A phenylalanine on a loop marks one edge of this binding site on a DUF1934 domain-containing protein from Bacillota. Beside it lies a largely hydrophobic sheet surface with acidic residues around the rim.

Target sequence: MTQFIVLKDKISDQKIYEGEGTISFEGKEKKKIAFHDKQASYIYKLYKDHCEIISESEMKVCLSLYPCQKGAGTIETPFGVIDVTTQTQKYEISEYLIELAYTLSLQGDEQLFHFGLELIEKE

Starting minibinder, 92 residues: NTKGNFREVLDPDFKEFLDERSDEIKKFRKRRFGNKTSRELIRRFLYVAAVGRPNPEFDDQPGMSDKDKTKDLFLVVIFLLYEAKKEEEANQ

Structure prediction before any mutation:
């Protein structure tokens, strides 16, 4: 089914995506949210105890986020695969909002991210 | 006995390119990114990985496409990671 979706970078208060998205439910996955624009495609896979964020642009990225603990990720580039680590600080999943704050680390350097993904109910 | 698994991090032809063009890439880094530190460039790379596009707050080339900005950043960051890995291996 389709739903209106807003992905926002909460650090800069910038909307990354605003538009339609596809919501589906598969097997052991609780919820799968997919959307795309000209820049990238995005998939949020919500499991019982963690989530995966998959994006594809000039690179294909898969991040695993576990509440309050370390996770892993891969960045596939045309030149090779780079391993990264995640450390989740905020993990709030509800029917209408997925709010995630995490650090993404590579070779001792890290960057904090804070995103809100809103699922807007249509009447 | 297969050997494909230990070559999948970087394309061997690309590793050869990085080795052969090392000085050229260092000059390109200075020309394109000035005195930005390795840490800052890696953080910009992580932003592209997490967001899927270059950080607009660091738009120092307004006439350049996001794809081309990303390619410039990838070249320099992958070079930095490759050089760091070589240095680490040499110290083991």
């Amino acid at each position: 089914m389709t739903q209106f979706i807003v992905l926002k970078d909460k650090i800069s208060d910038q909307k990354i995506y605003e538009g339609e998205g596809t919501i589906s439910f598969e097997g052991k996955e609780k919820k799968k949210i997919a959307f795309h624009d000209k820049q990238a495609s995005y998939i949020y896979k919500l499991y019982k105890d963690h989530c995966e964020i998959i994006s594809e642009s000039e690179m294909k990225v898969c991040l695993s986020l576990y509440p309050c603990q370390k996770g892993a990720g891969t960045i596939e580039t045309p030149f090779g695969v780079i391993d990264v680590t995640t450390q989740t600080q905020k993990y709030e999943i509800s029917e209408y909002l997925i709010e995630l704050a995490y650090t993404l680390s590579l070779q001792g350097d890290e960057q904090l991210f804070h995103f809100g993904l809103e699922l807007i109910e249509k009447e | 006995n297969t050997k494909g698994n230990f070559r999948e991090v970087l394309d061997p032809d690309f590793k050869e390119f990085l080795d052969e063009r090392s000085d050229e890439i260092k000059k390109f880094r200075k020309r394109r990114f000035g005195n930005k530190t390795s840490r800052e460039l890696i953080r910009r790379f992580l932003y592209v990985a997490a967001v899927g596009r270059p950080n607009p707050e660091f738009d120092d080339q307004p006439g350049m496409s996001d794809k081309d900005k990303t390619k410039d950043l990838f070249l320099v960051v992958i070079f930095l990671l490759y050089e760091a890995k070589k240095e680490e291996e040499a110290n083991q």

All structures were computed, and every statement about binding comes from a prediction for the interface, not a measurement.

At the start, the binder's helix 2 lay across the sheet with helix 3 alongside, while its strand 1 and the following loop made backbone hydrogen bonds to target V81 and that phenylalanine, F79. Each design was compared with the best one so far, the baseline.

## Design 1: R39S/I78L

In the binder, R39 of helix 2 rested against target D109, and I78 of helix 3 against target I82. Changing both was predicted to stabilize the complex, and this became the baseline. S39 hydrogen-bonded to D109, while L78 reached target F79 as well as I82. A short polar group at the acidic rim or fuller hydrophobic cover could each explain the gain.

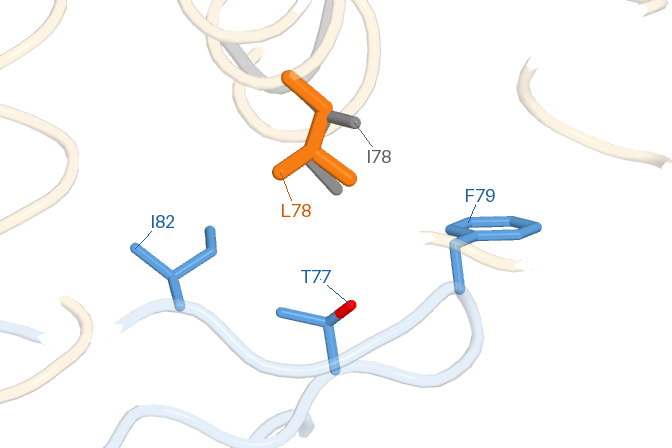
I78L, with the old side chain in gray, the new one in orange, and target T77, F79 and I82 in blue. Here and below, any dashes link polar atoms that lie close in one sampled model; the description keeps to bonds found in a majority of the models.

## Design 2: T2K/F74L

Loop residue T2 had no steady target contact, and F74 in helix 3 touched target E58 and M59. The design outperformed the baseline in silico, so both changes were carried forward. K2 stayed free, while L74 met target T77 and F79. Leucine probably fitted that edge better than the ring did, though it was not tested alone.

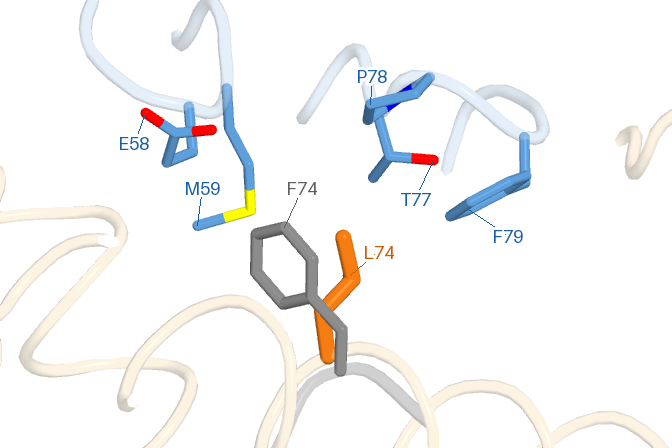
F74L among target E58, M59, T77 and F79.

## Design 3: E8R/G52I

E8 in strand 1 grazed target V81 and I82, and G52, just past helix 2, skimmed target Q39, A40, Y42 and S57. Predicted binding was weaker. I52 pressed against target A40, Y42 and S55, but binder R7 lost its backbone hydrogen bond to target D83. A branched side chain may have crowded a turn suited to glycine.

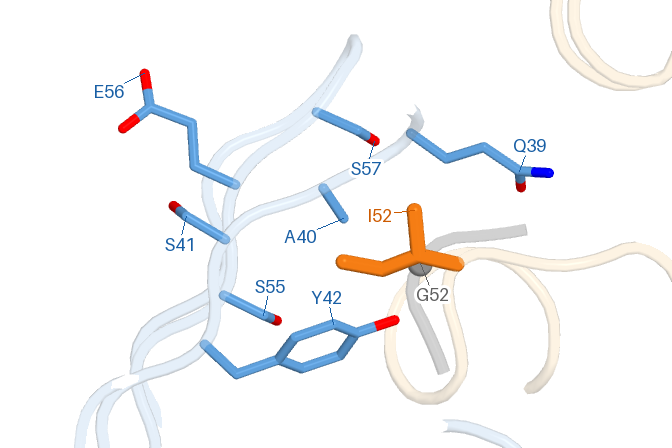
G52I near target A40, Y42 and S55.

## Design 4: K3H/A49T

K3, in the opening loop, had no lasting partner, while A49 in helix 2 faced target V61 and I75. The design performed about like the baseline in silico. T49 added target L104, suggesting room for a slightly larger residue but no reward for it.

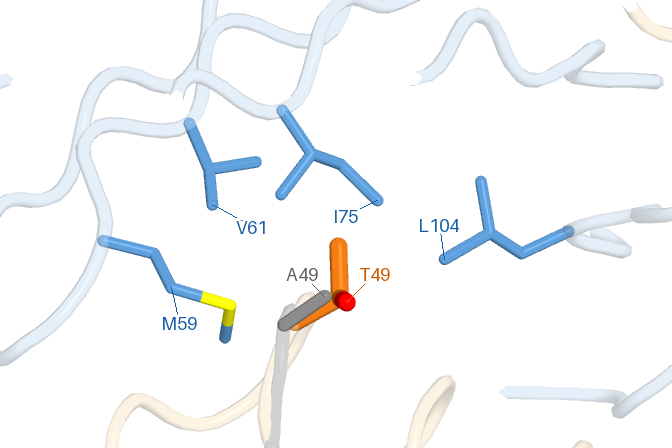
A49T beside target V61, I75 and L104.

## Design 5: F45A/L74K

F45 in helix 2 sat among target M59, I75, I82 and L106, and L74 covered target T77 and F79. This variant was predicted to bind far more weakly. A45 made no steady contact, K74 formed a salt bridge with target E58, and the binder shifted. The charge pair probably could not repay the hydrophobic packing lost at both positions.

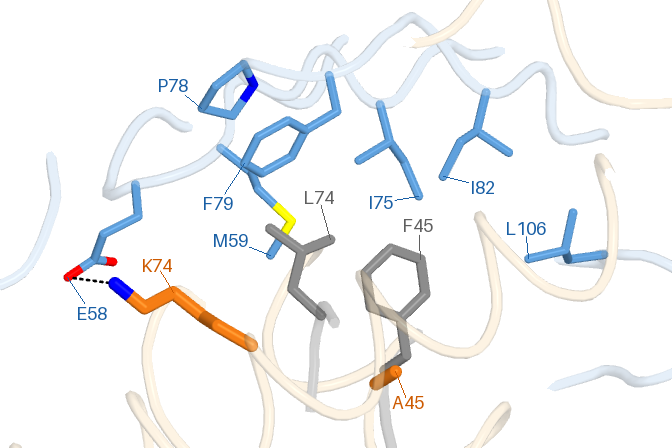
F45A/L74K with target E58, M59, I75, F79, I82 and L106.

## Design 6: D11Q/A49Y

Loop residue D11 touched target F79 and bonded to its backbone, while A49 met target V61 and I75. The pair was predicted to destabilize the complex severely. Q11 kept its hold on F79, and Y49 extended to target L63, V84 and L104, hydrogen-bonding to the C62 backbone. Despite those added contacts, tyrosine may have been too bulky for the helix to sit well.

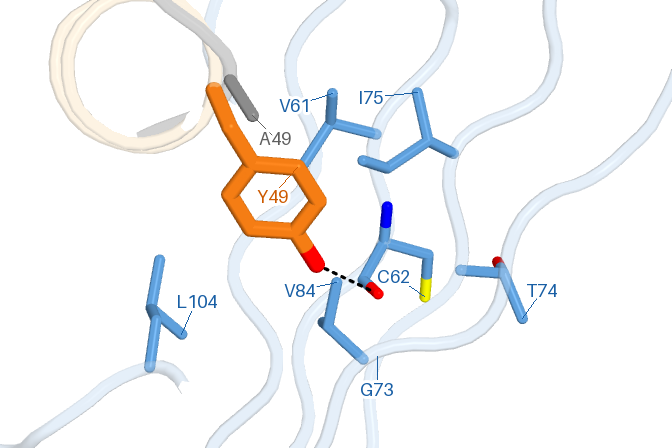
A49Y among target V61, C62, I75, V84 and L104.

## Design 7: V9E/E57K

V9 in strand 1 paired its backbone with target V81, and loop residue E57 brushed target S12. Predicted binding was essentially unchanged. Neither new residue held a contact, but binder R7 took over the pairing with V81, and binder N5 paired with target D83. That rearrangement seems to have compensated.

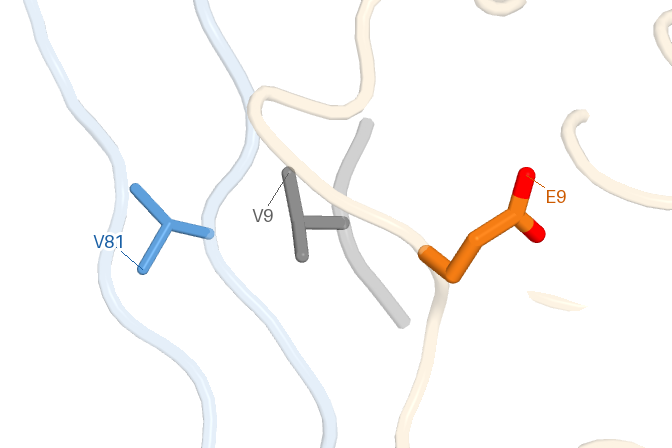
V9E next to target V81.

## Design 8: F6L/R7H

In the binder's opening loop, F6 lay on target L106 and Q107, and R7 held target D83 through a backbone bond and a salt bridge. The computed result was a near tie. L6 retained only Q107, while H7 kept the backbone bond and replaced the salt bridge with a hydrogen bond, so the charge looked dispensable.

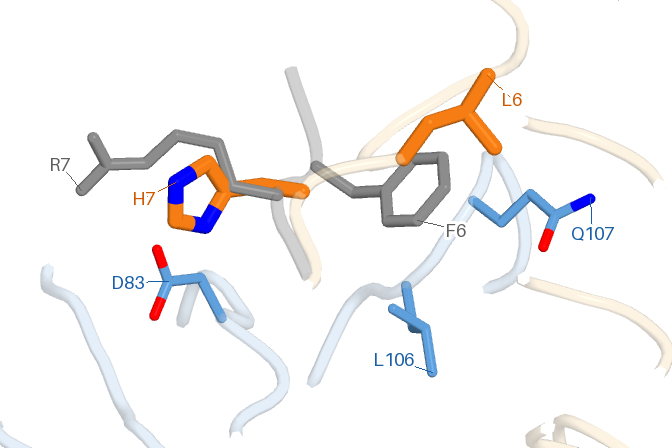
F6L/R7H with target D83, L106 and Q107.

## Design 9: E8V/F14M

E8 lay at the fringe of target V81 and I82, and F14 in helix 1 leaned on target F79. The design was expected to bind about as well as the baseline. V8 settled against I82 and M14 still met F79, where a flexible hydrophobic chain apparently could replace a ring.

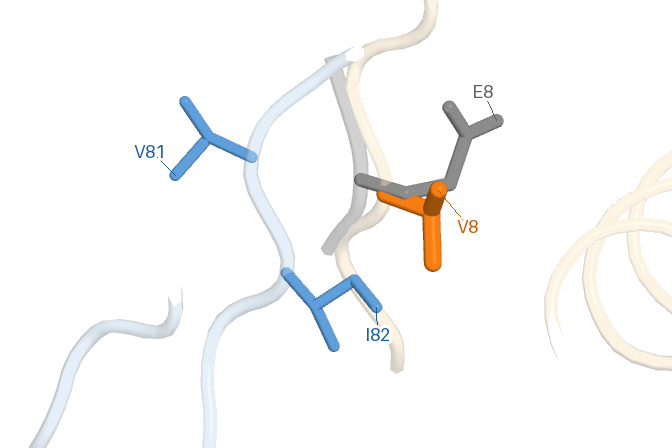
E8V beside target V81 and I82.

## Design 10: L10V/F45Y

L10 in strand 1 lightly touched target F79 and G80, while F45 occupied the patch around target M59, I75, I82 and L106. This design underperformed in silico. Y45 lost L106, and binder F6 and R7 lost contacts too. A hydroxyl may be costly in such nonpolar surroundings, although L10V could have contributed.

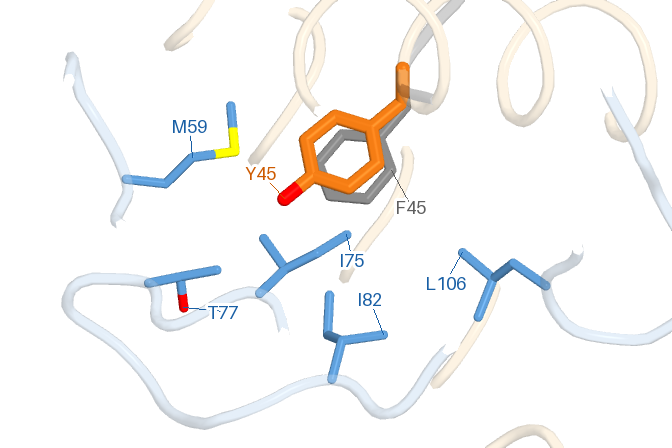
F45Y among target M59, I75, I82 and L106.

## Design 11: K3S/V9R

K3 had no regular partner, and V9 bonded to target V81 through its backbone. Predicted binding stayed level. R9 kept that bond and gained a salt bridge to target D83, perhaps too exposed to water to add much.

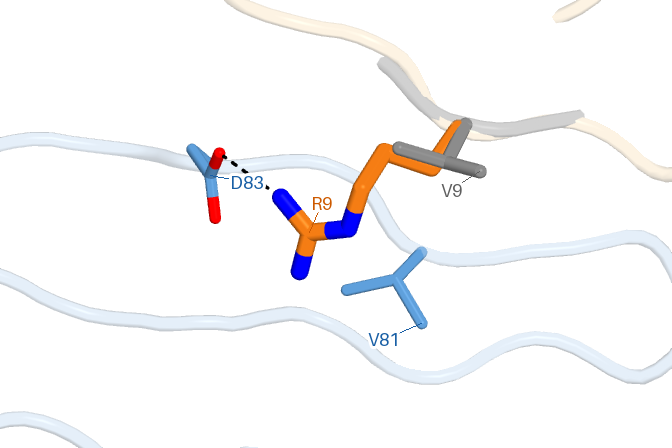
V9R with target V81 and D83.

## Design 12: V9E/N91Q

V9, the backbone partner of target V81, was changed together with N91, which made no steady contact from the end of helix 3. The pair was predicted neither to stabilize nor to destabilize the complex. As in design 7, E9 let go and binder N5 paired with target D83, again suggesting an adaptable segment.

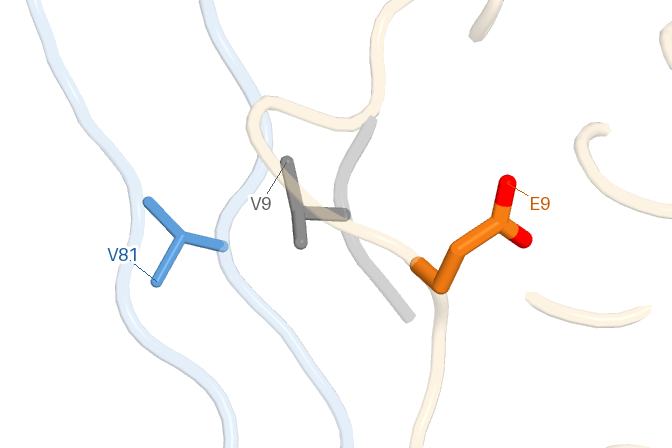
V9E alongside target V81.

## Design 13: R7I/A49L

R7 engaged target D83, and A49 nestled against target V61 and I75. The variant was expected to be a weaker binder. I7 lost D83. L49 added target M59 and L104, but binder F45 lost I75 and binder V48 lost M59. Leucine may have displaced its neighbours, though the loop's lost bonds could also be responsible.

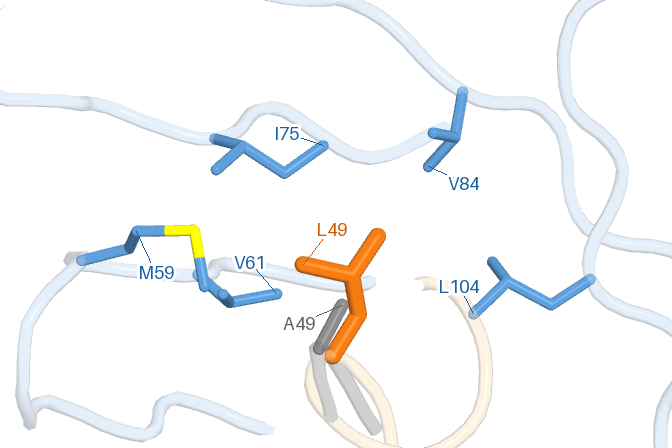
A49L among target M59, V61, I75 and L104.

## Design 14: E8L/V51W

E8 made only glancing contact, while V51 at the end of helix 2 touched target I16 and F115 and bonded through its backbone to target Y42. In silico, the design roughly matched the baseline. W51 kept those contacts and reached target L7, D9 and F113, while binder Y47 lost F113. This end apparently had space for bulk.

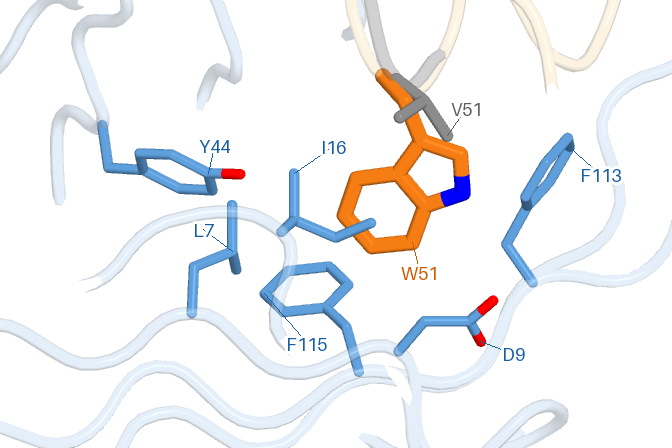
V51W with target L7, D9, I16, F113 and F115.

## Design 15: F6T/E57Q

F6 covered target L106 and Q107, and E57 just reached target S12. Little changed in predicted binding. T6 only grazed target D83 and Q57 stayed marginal, so the ring's packing was probably not essential.

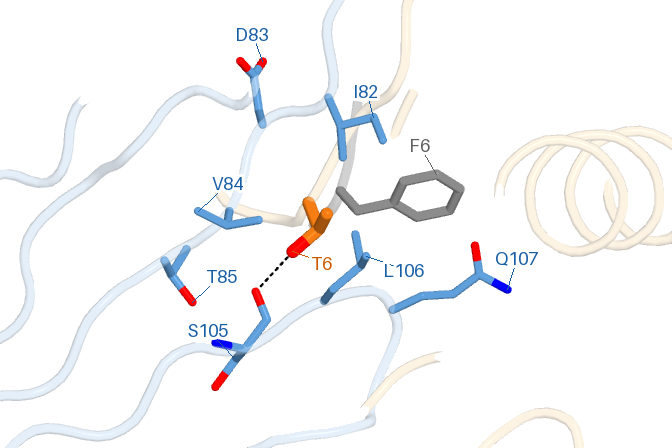
F6T near target D83, L106 and Q107.

## Design 16: D11N/A84E

D11 lay against target F79, and A84 in helix 3 scarcely met target Q107. The design was predicted to bind about as tightly as the baseline. E84 remained peripheral, and N11 lost the packing but kept the backbone bond to F79, which likely needs no particular side chain.

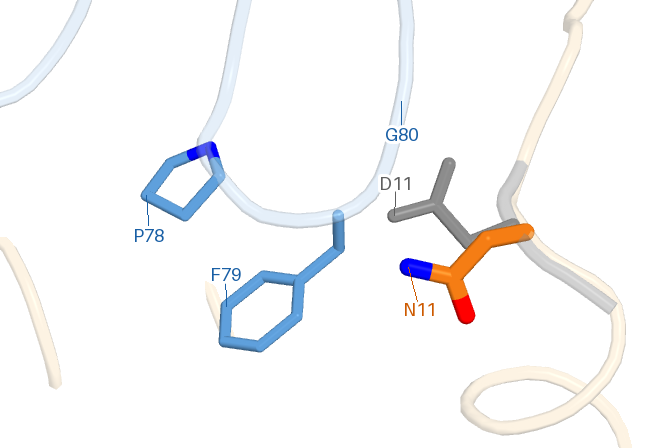
D11N beside target P78, F79 and G80.

## Design 17: L46F/A49Y

In the middle of helix 2, L46 contacted target L104, L106 and Q111, and A49 contacted target V61 and I75. Predicted binding was much weaker. F46 added target S105 and F113, but Y49 lost I75, and binder I42 and F45 both came off L106. The two rings probably disturbed the seating of the helix.

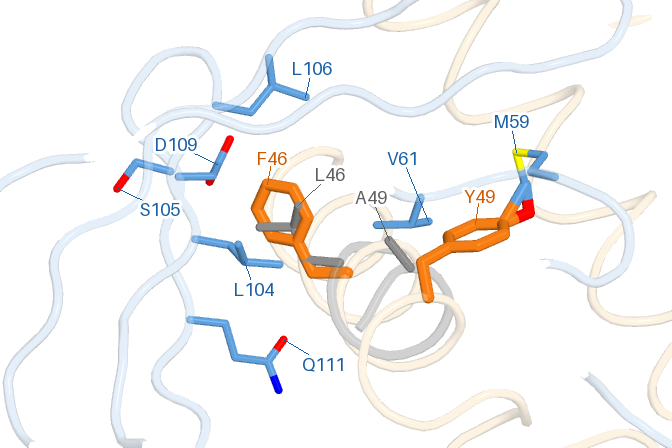
L46F/A49Y with target V61, L104, L106 and Q111.

## Design 18: L46Y/R53L

L46 sat on target L104, L106 and Q111, while loop residue R53 touched target I16 and Q39 and hydrogen-bonded to the I16 backbone. The design underperformed by a wide margin in silico. Y46 gained target F113, L53 kept only Q39, and binder S39 and F45 lost target D109 and L106, respectively. Crowding and the missing arginine bond are both plausible causes.

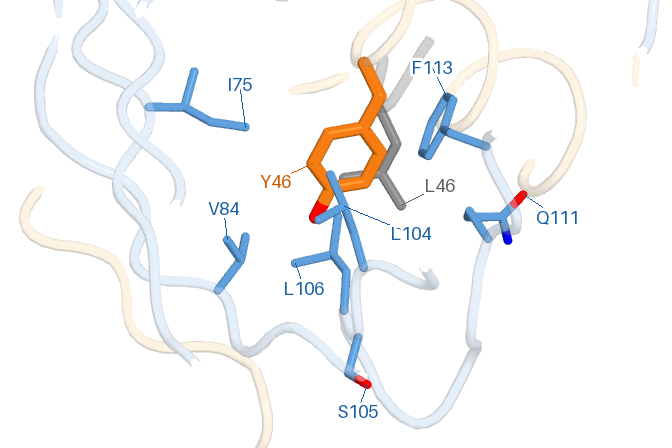
L46Y among target L104, L106, Q111 and F113.

## Design 19: A49M/E57D

A49 faced target V61 and I75, and E57 made slight contact with target S12. These changes were predicted to destabilize the complex. M49 reached target V84 and L104, while binder R43, R53 and L74 each lost a contact. Even a flexible side chain seemed too large here.

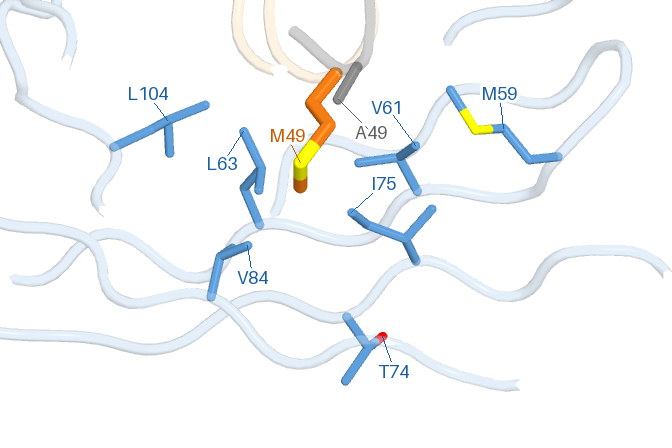
A49M with target V61, I75, V84 and L104.

## The best design and what the target wants

Design 2, carrying T2K/R39S/F74L/I78L, ranked highest and was predicted to bind far more tightly than the start.

Final sequence: NKKGNFREVLDPDFKEFLDERSDEIKKFRKRRFGNKTSSELIRRFLYVAAVGRPNPEFDDQPGMSDKDKTKDLLLVVLFLLYEAKKEEEANQ

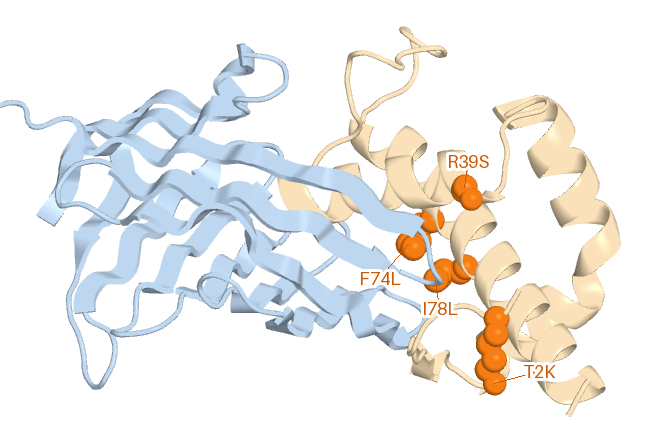
The final complex, with the target in pale blue, the binder in pale orange and the changed side chains as orange spheres.

The predictions favored a closely fitted hydrophobic face on the binder's helix 2: phenylalanine at 45 against target M59, I75, I82 and L106, leucine at 46 against target L104 and L106, and a small residue at 49 against target V61 and I75. On helix 3, they favored leucines at 74 and 78 next to target F79. At the rim, the best design had binder S39 bonded to target D109 and binder R53 to the target's I16 backbone. Because changes came in pairs, these individual preferences are inferences.

The binder's strand and flanking loops accepted varied side chains, apparently relying more on backbone pairing, and position 51 accepted valine or tryptophan. The models argued against leucine, methionine or tyrosine at 49, aromatic rings at 46, alanine or tyrosine at 45, and possibly bulk at 52 or charge at 74. Extra contacts from a larger side chain often came with losses elsewhere, so the predictions favored residues that left the rest of the interface seated.